# Mutations at the interface of a minibinder and a DUF3102 protein

The target is a DUF3102 domain-containing protein from Terriglobia.

Target sequence: MNLIANRCSAAAAETLRDIRDNKRYRALGLTWEEFCQHQGISRGYADRILRWLEELGPSYFKLNSFTRISATEYRKIASAVTEDGLTYAGETIALESGNAPKLAGALDALRREQAALQPPADPVEQGLSKADRGVQAAFVEFQRLLAMNLDEEGRLKLVRNIEAGRDLLEQMRLSAAL

Starting binder sequence: MTSEELRQAFKMALYMLQEKYGPNLDDNINEVMERPEVKELYDSASEEELNEFHDILDKVIESGR

Structure prediction before any mutation:
């Protein structure tokens, strides 16, 4: 079974599913995690592969092997993918290595069309998503600053910024509770 | 640790690792999954919480694309 650290073939994913679902790793005296380690992958990566195979099918792995496509992107275009290939503009392009440039071009065109036709996101969900990214970015920067060798003045400024953020968030929490 | 606390810890860990790896996070997923700050959380999670982990991981990877 050929499991590449950054990519997995459809055949490898299907083999991994068979081994996990039928507990074939037990015949080797291994746990599932031990089996994954012997294959040179983490349990988490293996679990991710099997989640994608169950949700998206082998066509995801085939398309991803010829062009880069995230699981999120694939979900948006999955209706255009069949066992015969990727359908675009009335043409079905087989999922084969010889079609990689054509598949990439069709995928780029589908991306643009999907973006142009996408309805407006729910304003509340959009706002919450934006706020979450902003909060996480701030936490990342505070962690970076905490890892620096700051002098006392720098540490004091950092603490003041953290305390101000905490206080503002508490005020917003109290306002939302009204 | 509650499930909500675990979910926030996953987000923190993965966004910090996205800062380190940038667009290469998905290419380095085996290394990412073996980092102590991720593995400890992953190994402690229920099946439902692991589903949330993978949803968050997909979002973090997409945001760094």
């Amino acid at each position: 079974m050929n499991l590449i650290a950054n990519r997995c073939s459809a055949a490898a994913a299907e083999t991994l599913r068979d081994i996990r679902d039928n507990k074939r790793y037990r015949a080797l005296g291994l746990t599932w995690e031990e089996f994954c380690q012997h294959q040179g992958i983490s349990r988490g990566y293996a679990d991710r592969i099997l989640r994608w195979l169950e949700e998206l099918g082998p066509s995801y792995f085939k398309l991803n092997s010829f062009t880069r496509i995230s699981a999120t992107e694939y979900r948006k275009i999955a209706s255009a993918v069949t066992e015969d290939g990727l359908t675009y503009a009335g043409e079905t392009i087989a999922l084969e290595s010889g079609n990689a440039p054509k598949l990439a071009g069709a995928l780029d065109a589908l991306r643009r069309e999907q973006a142009a036709l996408q309805p407006p996101a729910d304003p509340v969900e959009q706002g919450l998503s934006k706020a979450d990214r902003g909060v996480q970015a701030a936490f990342v920067e505070f962690q970076r600053l905490l890892a620096m060798n700051l002098d006392e003045e720098g540490r004091l400024k950092l603490v003041r910024n953290i305390e101000a953020g905490r206080d503002l968030l508490e005020q917003m929490r109290l306002s939302a509770a009204l | 640790m509650t499930s909500e606390e675990l979910r926030q810890a996953f987000k923190m860990a993965l966004y910090m690792l996205q800062e380190k790896y940038g667009p290469n996070l998905d290419d380095n997923i085996n290394e990412v999954m073996e980092r102590p700050e991720v593995k400890e959380l992953y190994d402690s999670a229920s099946e439902e919480e692991l589903n949330e982990f993978h949803d968050i991981l997909d979002k973090v990877i997409e945001s760094g694309r």

All structures and binding outcomes described here are computational predictions, not measurements.

## Contacts with target D132, S70 and G44

Step 1 mutates the binder from K to R at position 11 and E to K at position 62. Carrying both, it is predicted to attach far less firmly. K11, in helix 1, forms a salt bridge with target D132, and E62, in helix 4, hydrogen-bonds to target S70. The variant cannot be placed reliably. Charge reversal at 62 is the more drastic change, but neither mutation is tested alone. The starting design remains the running best.

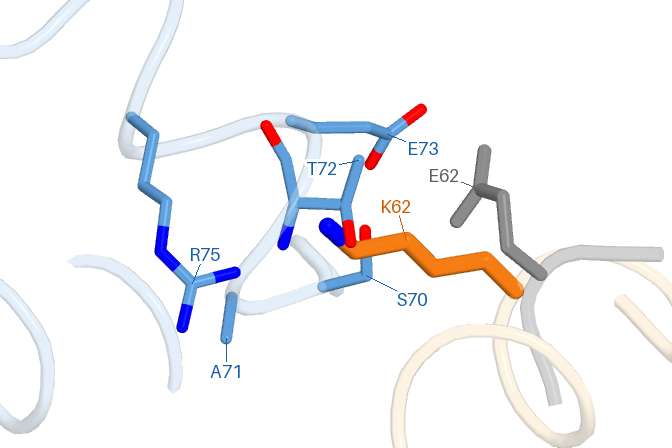
E to K at position 62 near target S70, with the variant laid onto the earlier pose; close-ups show the old side chain gray, the new one orange and target residues blue. In every panel, a dashed line is a polar contact in that particular model; the text goes by what most predictions agree on, which may be fewer bonds.

Step 2 changes D to E at position 26 and M to F at position 33, both in helix 2. Next to the running best, this variant is predicted to bind better, and both mutations are kept. The longer E26 trades a salt bridge with target R48 for a hydrogen bond to target T72. M33 touches target G44, whereas F33 also reaches target Y45, plausibly because a flat ring suits a glycine surface beside a tyrosine. Binder H54 gains hydrogen bonds to target R48, and E62 loses its bond to target S70. Credit cannot be divided between the mutations.

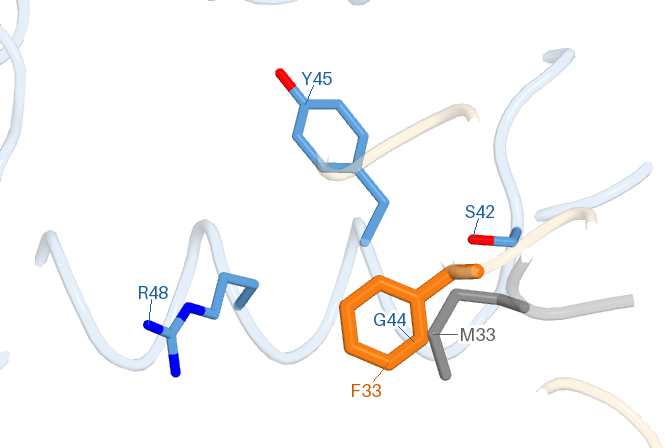
M to F at position 33, with target S42, G44, Y45 and R48.

Step 3 changes N to Q at position 28, Y to N at 42 and L to M at 57. The variant is expected to bind far less strongly and is discarded, with no dependable pose to inspect. Binder N28 has no steady contact, and L57 rests against target R48. Y42, in helix 3, covers target R43 and G44 and hydrogen-bonds to target D47. Losing that ring is a plausible, unproven cause.

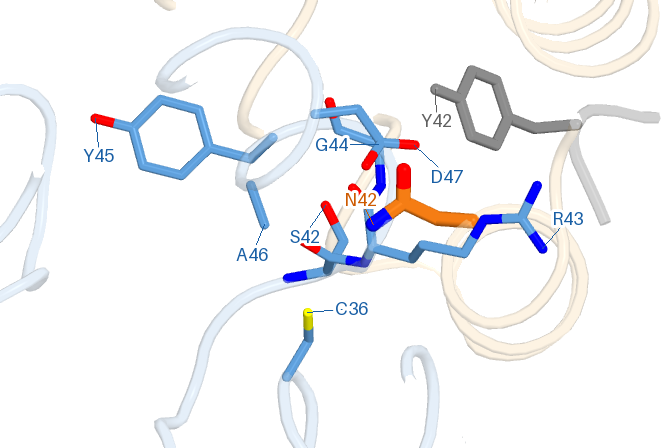
Y to N at position 42, with the variant laid onto the earlier pose near target R43, G44 and D47.

## Around target R48 and I41

Step 4 changes Y to F at position 15, F to M at 33 and H to F at 54. Relative to the running best, the set is predicted to be about neutral for binding, and is not kept. Binder F15 still meets target Q136 but lacks the hydroxyl that bonds to target D132. M33 loses target Y45. F54 gives up hydrogen bonds to target R48 while extending its packing to target D47, and E26 gains a salt bridge with target R48. Gains and losses may cancel.

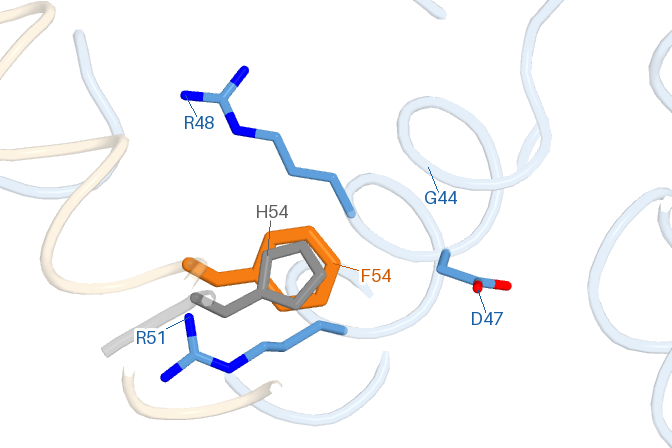
H to F at position 54, with target G44, D47, R48 and R51.

Step 5 changes L to Y at position 57, in helix 4. Carrying it, the design is predicted to be a weaker binder than the running best, so L57 stays. Both side chains lie against target R48, and binder E26 newly touches target W52. The contacts do not explain the decline, though the ring may be too bulky.

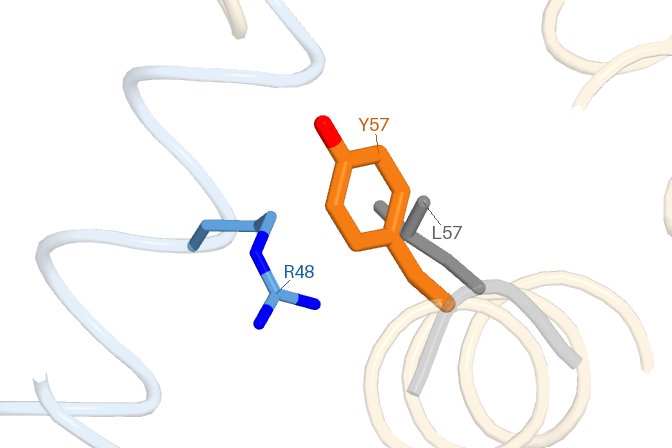
L to Y at position 57, beside target R48.

Step 6 changes E to M at position 34, in helix 2. With this mutation, the binder is expected to attach more firmly, and it becomes the running best. E34 only grazes target G40 and S42, whereas M34 packs against target I41. A flexible, nonpolar side chain presumably suits this patch better than a carboxylate, which is costly to strip of water.

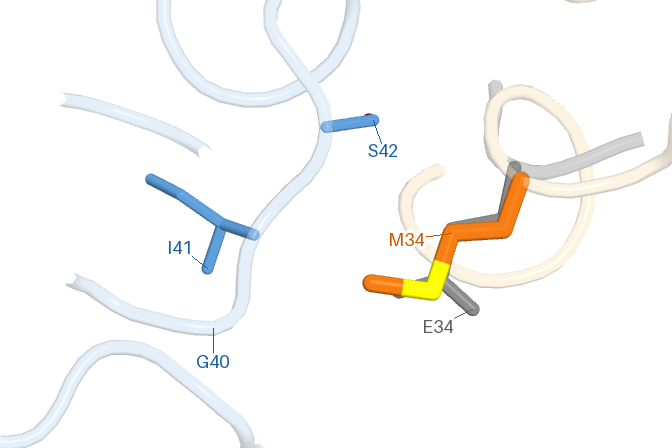
E to M at position 34, with target G40, I41 and S42.

Step 7 changes H to Q at position 54. Next to the running best, the variant is modelled as binding worse, and is set aside. Binder Q54 retains the histidine's contacts with target R48 and R51, adding hydrogen bonds to R48 and the backbone of target G44. These contacts do not account for the result: extra hydrogen bonds need not improve a design.

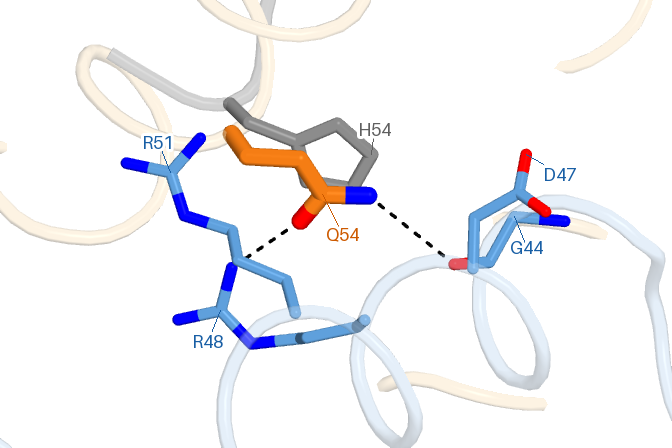
H to Q at position 54, with target G44, D47, R48 and R51.

## Contacts with target T72, S42 and the helix bearing F139

Step 8 changes E to M at position 26 and F to Y at 33. The variant is predicted to bind far less strongly, yields no trustworthy pose and is dropped. Methionine cannot reproduce the hydrogen bond from binder E26 to target T72, and a hydroxyl may crowd the site where F33 meets target G44. Either could be responsible.

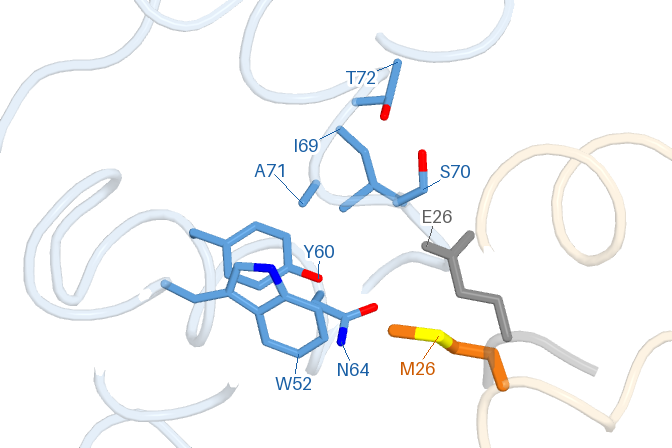
E to M at position 26, with target residues including W52, S70, A71 and T72.

Step 9 changes K to L at position 11. The mutation is expected to be roughly neutral for binding, and K11 is retained. Binder L11 loses the salt bridge with target D132 and finds no steady partner. Elsewhere, M34 gains contact with target S42, while M16 loses target V140 and S63 loses a backbone hydrogen bond with target R133. The salt bridge appears dispensable.

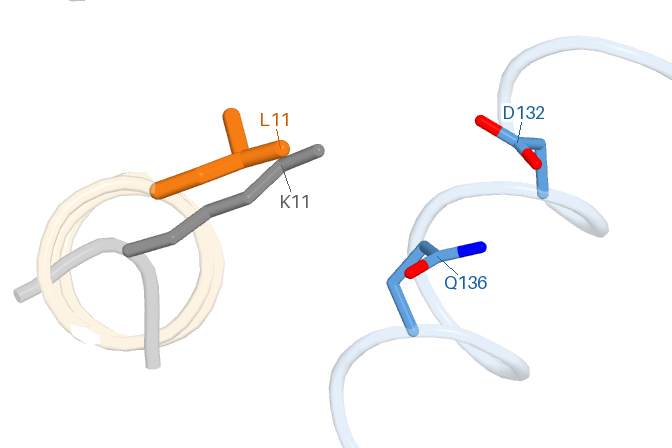
K to L at position 11, with target D132 and Q136.

Step 10 changes M to F at position 12, F to L at 53 and S to E at 63. Carrying these, the design is predicted to be a much weaker binder, and is not kept. Binder F12 maintains packing on target F139 and adds Q143. E63 merely rests against target R133, where S63 makes a backbone hydrogen bond, and E26 and R65 both lose target T72. Position 53 has no steady target contact either way, so shrinking it might disturb the binder's own packing. No single cause is established.

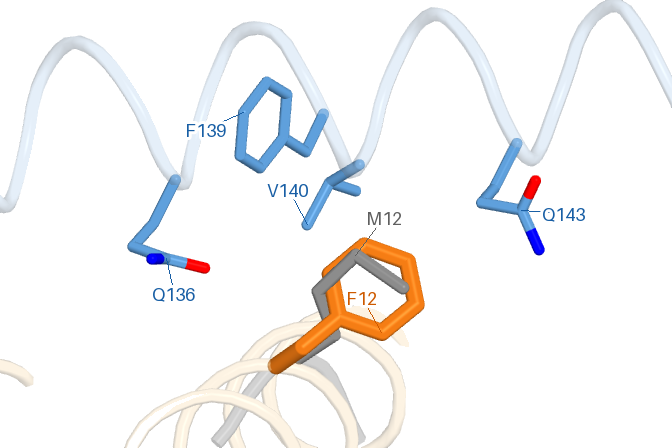
M to F at position 12, with target Q136, F139, V140 and Q143.

Step 11 changes N to K at position 30, in helix 2. With this mutation, the binder is expected to attach far less firmly, so N30 stays. The asparagine nestles against target I41 and Y45 and hydrogen-bonds to the side chain and backbone of target S42. The variant has no reliable pose, suggesting that a long, positive side chain fits this site poorly.

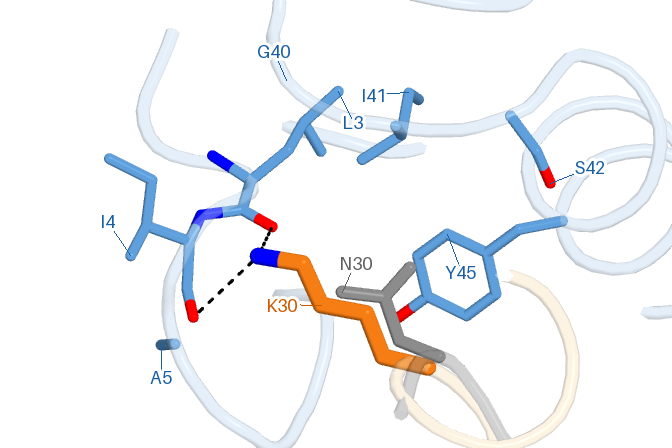
N to K at position 30, with target residues including I41, S42 and Y45.

## Around target R43, R51 and F139

Step 12 changes S to A at position 44, L to S at 50 and H to Q at 54. Next to the running best, the variant is predicted to bind better, and all three are carried forward. Binder position 44 has no steady target contact before or after. L50 only brushes target R43, whereas the small, polar S50 hydrogen-bonds to it. Binder F33 regains target Y45 and Y42 adds packing on target D47, although D27 loses a salt bridge with target R68 and N30 loses some contacts. Q54 makes the same contacts as in step 7, where it fares worse alone, so the gain seems to depend on one or both companion mutations.

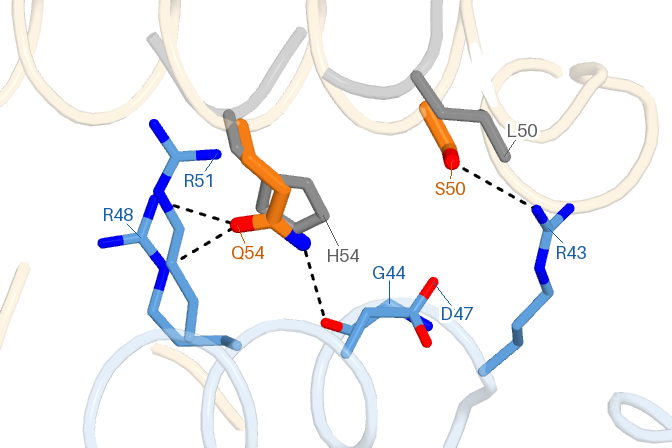
H to Q at position 54 and L to S at position 50, with target R43, G44, D47, R48 and R51.

Step 13 changes Y to F at position 15, D to Y at 43 and Q to F at 54. The variant is expected to bind far less strongly and is discarded. Binder Y43 replaces a like-charge approach to target E33 with a hydrogen bond. However, F15 loses target D132 and R133, F54 loses hydrogen bonds to target G44 and R48, and M12 and M16 leave target V140. Both phenylalanines are tolerated in step 4, so Y43 or the changed background may be responsible.

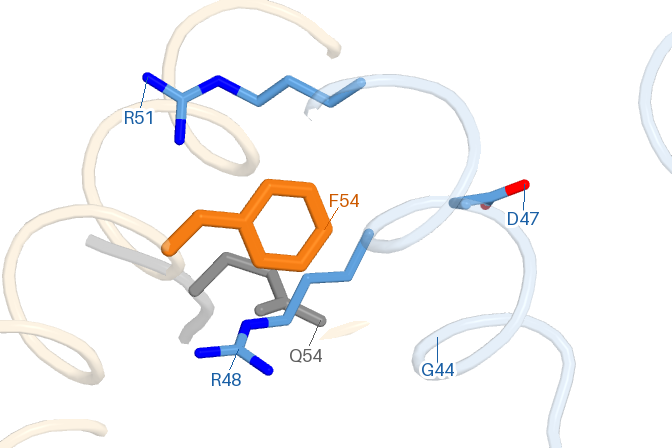
Q to F at position 54, with target G44, D47, R48 and R51.

Step 14 changes M to F at position 12 and K to E at 59. The pair is predicted to be about neutral for binding and is not adopted. Binder M12 spans target F139, V140 and Q143, while F12 meets only F139. Position 59 has no steady contact with either charge. This suggests that F12 alone does not explain step 10.

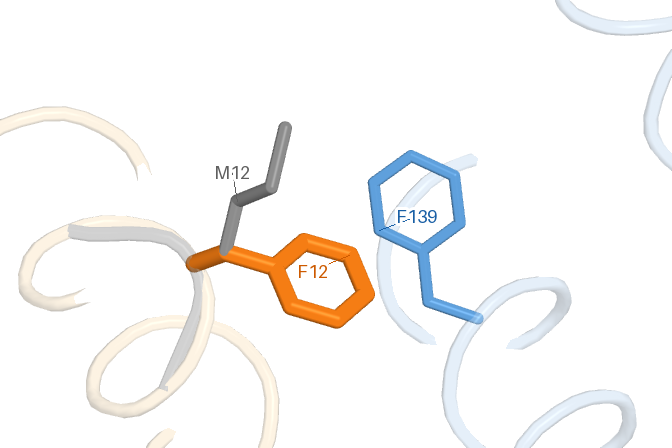
M to F at position 12 beside target F139, with the old binder laid onto the new pose.

Step 15 changes S to T at position 46, in a loop, and N to G at 51, in helix 4. Carrying both, the design is predicted to bind much like the running best, which stands. Before and after, binder position 46 only skims target R43 and position 51 only skims target R51, consistent with peripheral roles.

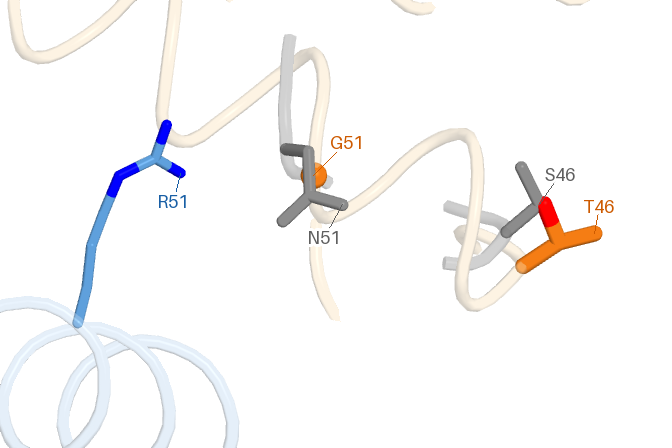
N to G at position 51 and S to T at position 46, with target R51.

## The whole interface

The best design overall comes from step 12. It has a confidently modelled interface and is predicted to bind far better than the start. It carries D to E at position 26, M to F at 33, E to M at 34, S to A at 44, L to S at 50 and H to Q at 54.

Final binder sequence: MTSEELRQAFKMALYMLQEKYGPNLEDNINEVFMRPEVKELYDAASEEESNEFQDILDKVIESGR

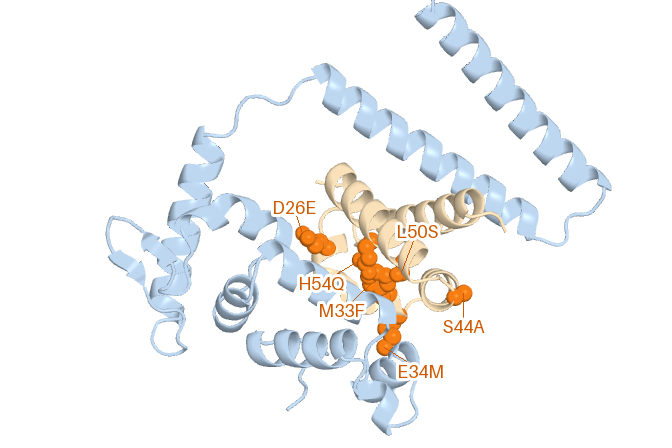
The final complex, with the target pale blue, the binder pale orange and side chains that differ from the start as orange spheres.

The predictions favor close packing over target S42 to Y45, using a compact amide at binder position 30, an uncharged, nonpolar side chain at 34, and rings at 33 and 42. Binder E26 supplies hydrogen bonds to target T72. The target's arginine-rich face, R43, R48 and R51, is met by polar S50 and Q54, aliphatic L57, and acidic D55 and D58, although the last two are never varied. Q54 is favored only alongside A44 and S50. In helix 1, nonpolar M12 and M16 cover the patch around target V140 and Y15 lies against target Q136, while the charge at 11 seems optional.

The clearest changes to avoid, according to the predictions, are lysine at binder position 30 and, less severely, tyrosine at 57. Removing the ring at 42, removing the carboxylate at 26, placing tyrosine at 33 or 43, and reversing the charge at 62 also warrant caution, though each is tested only in combination.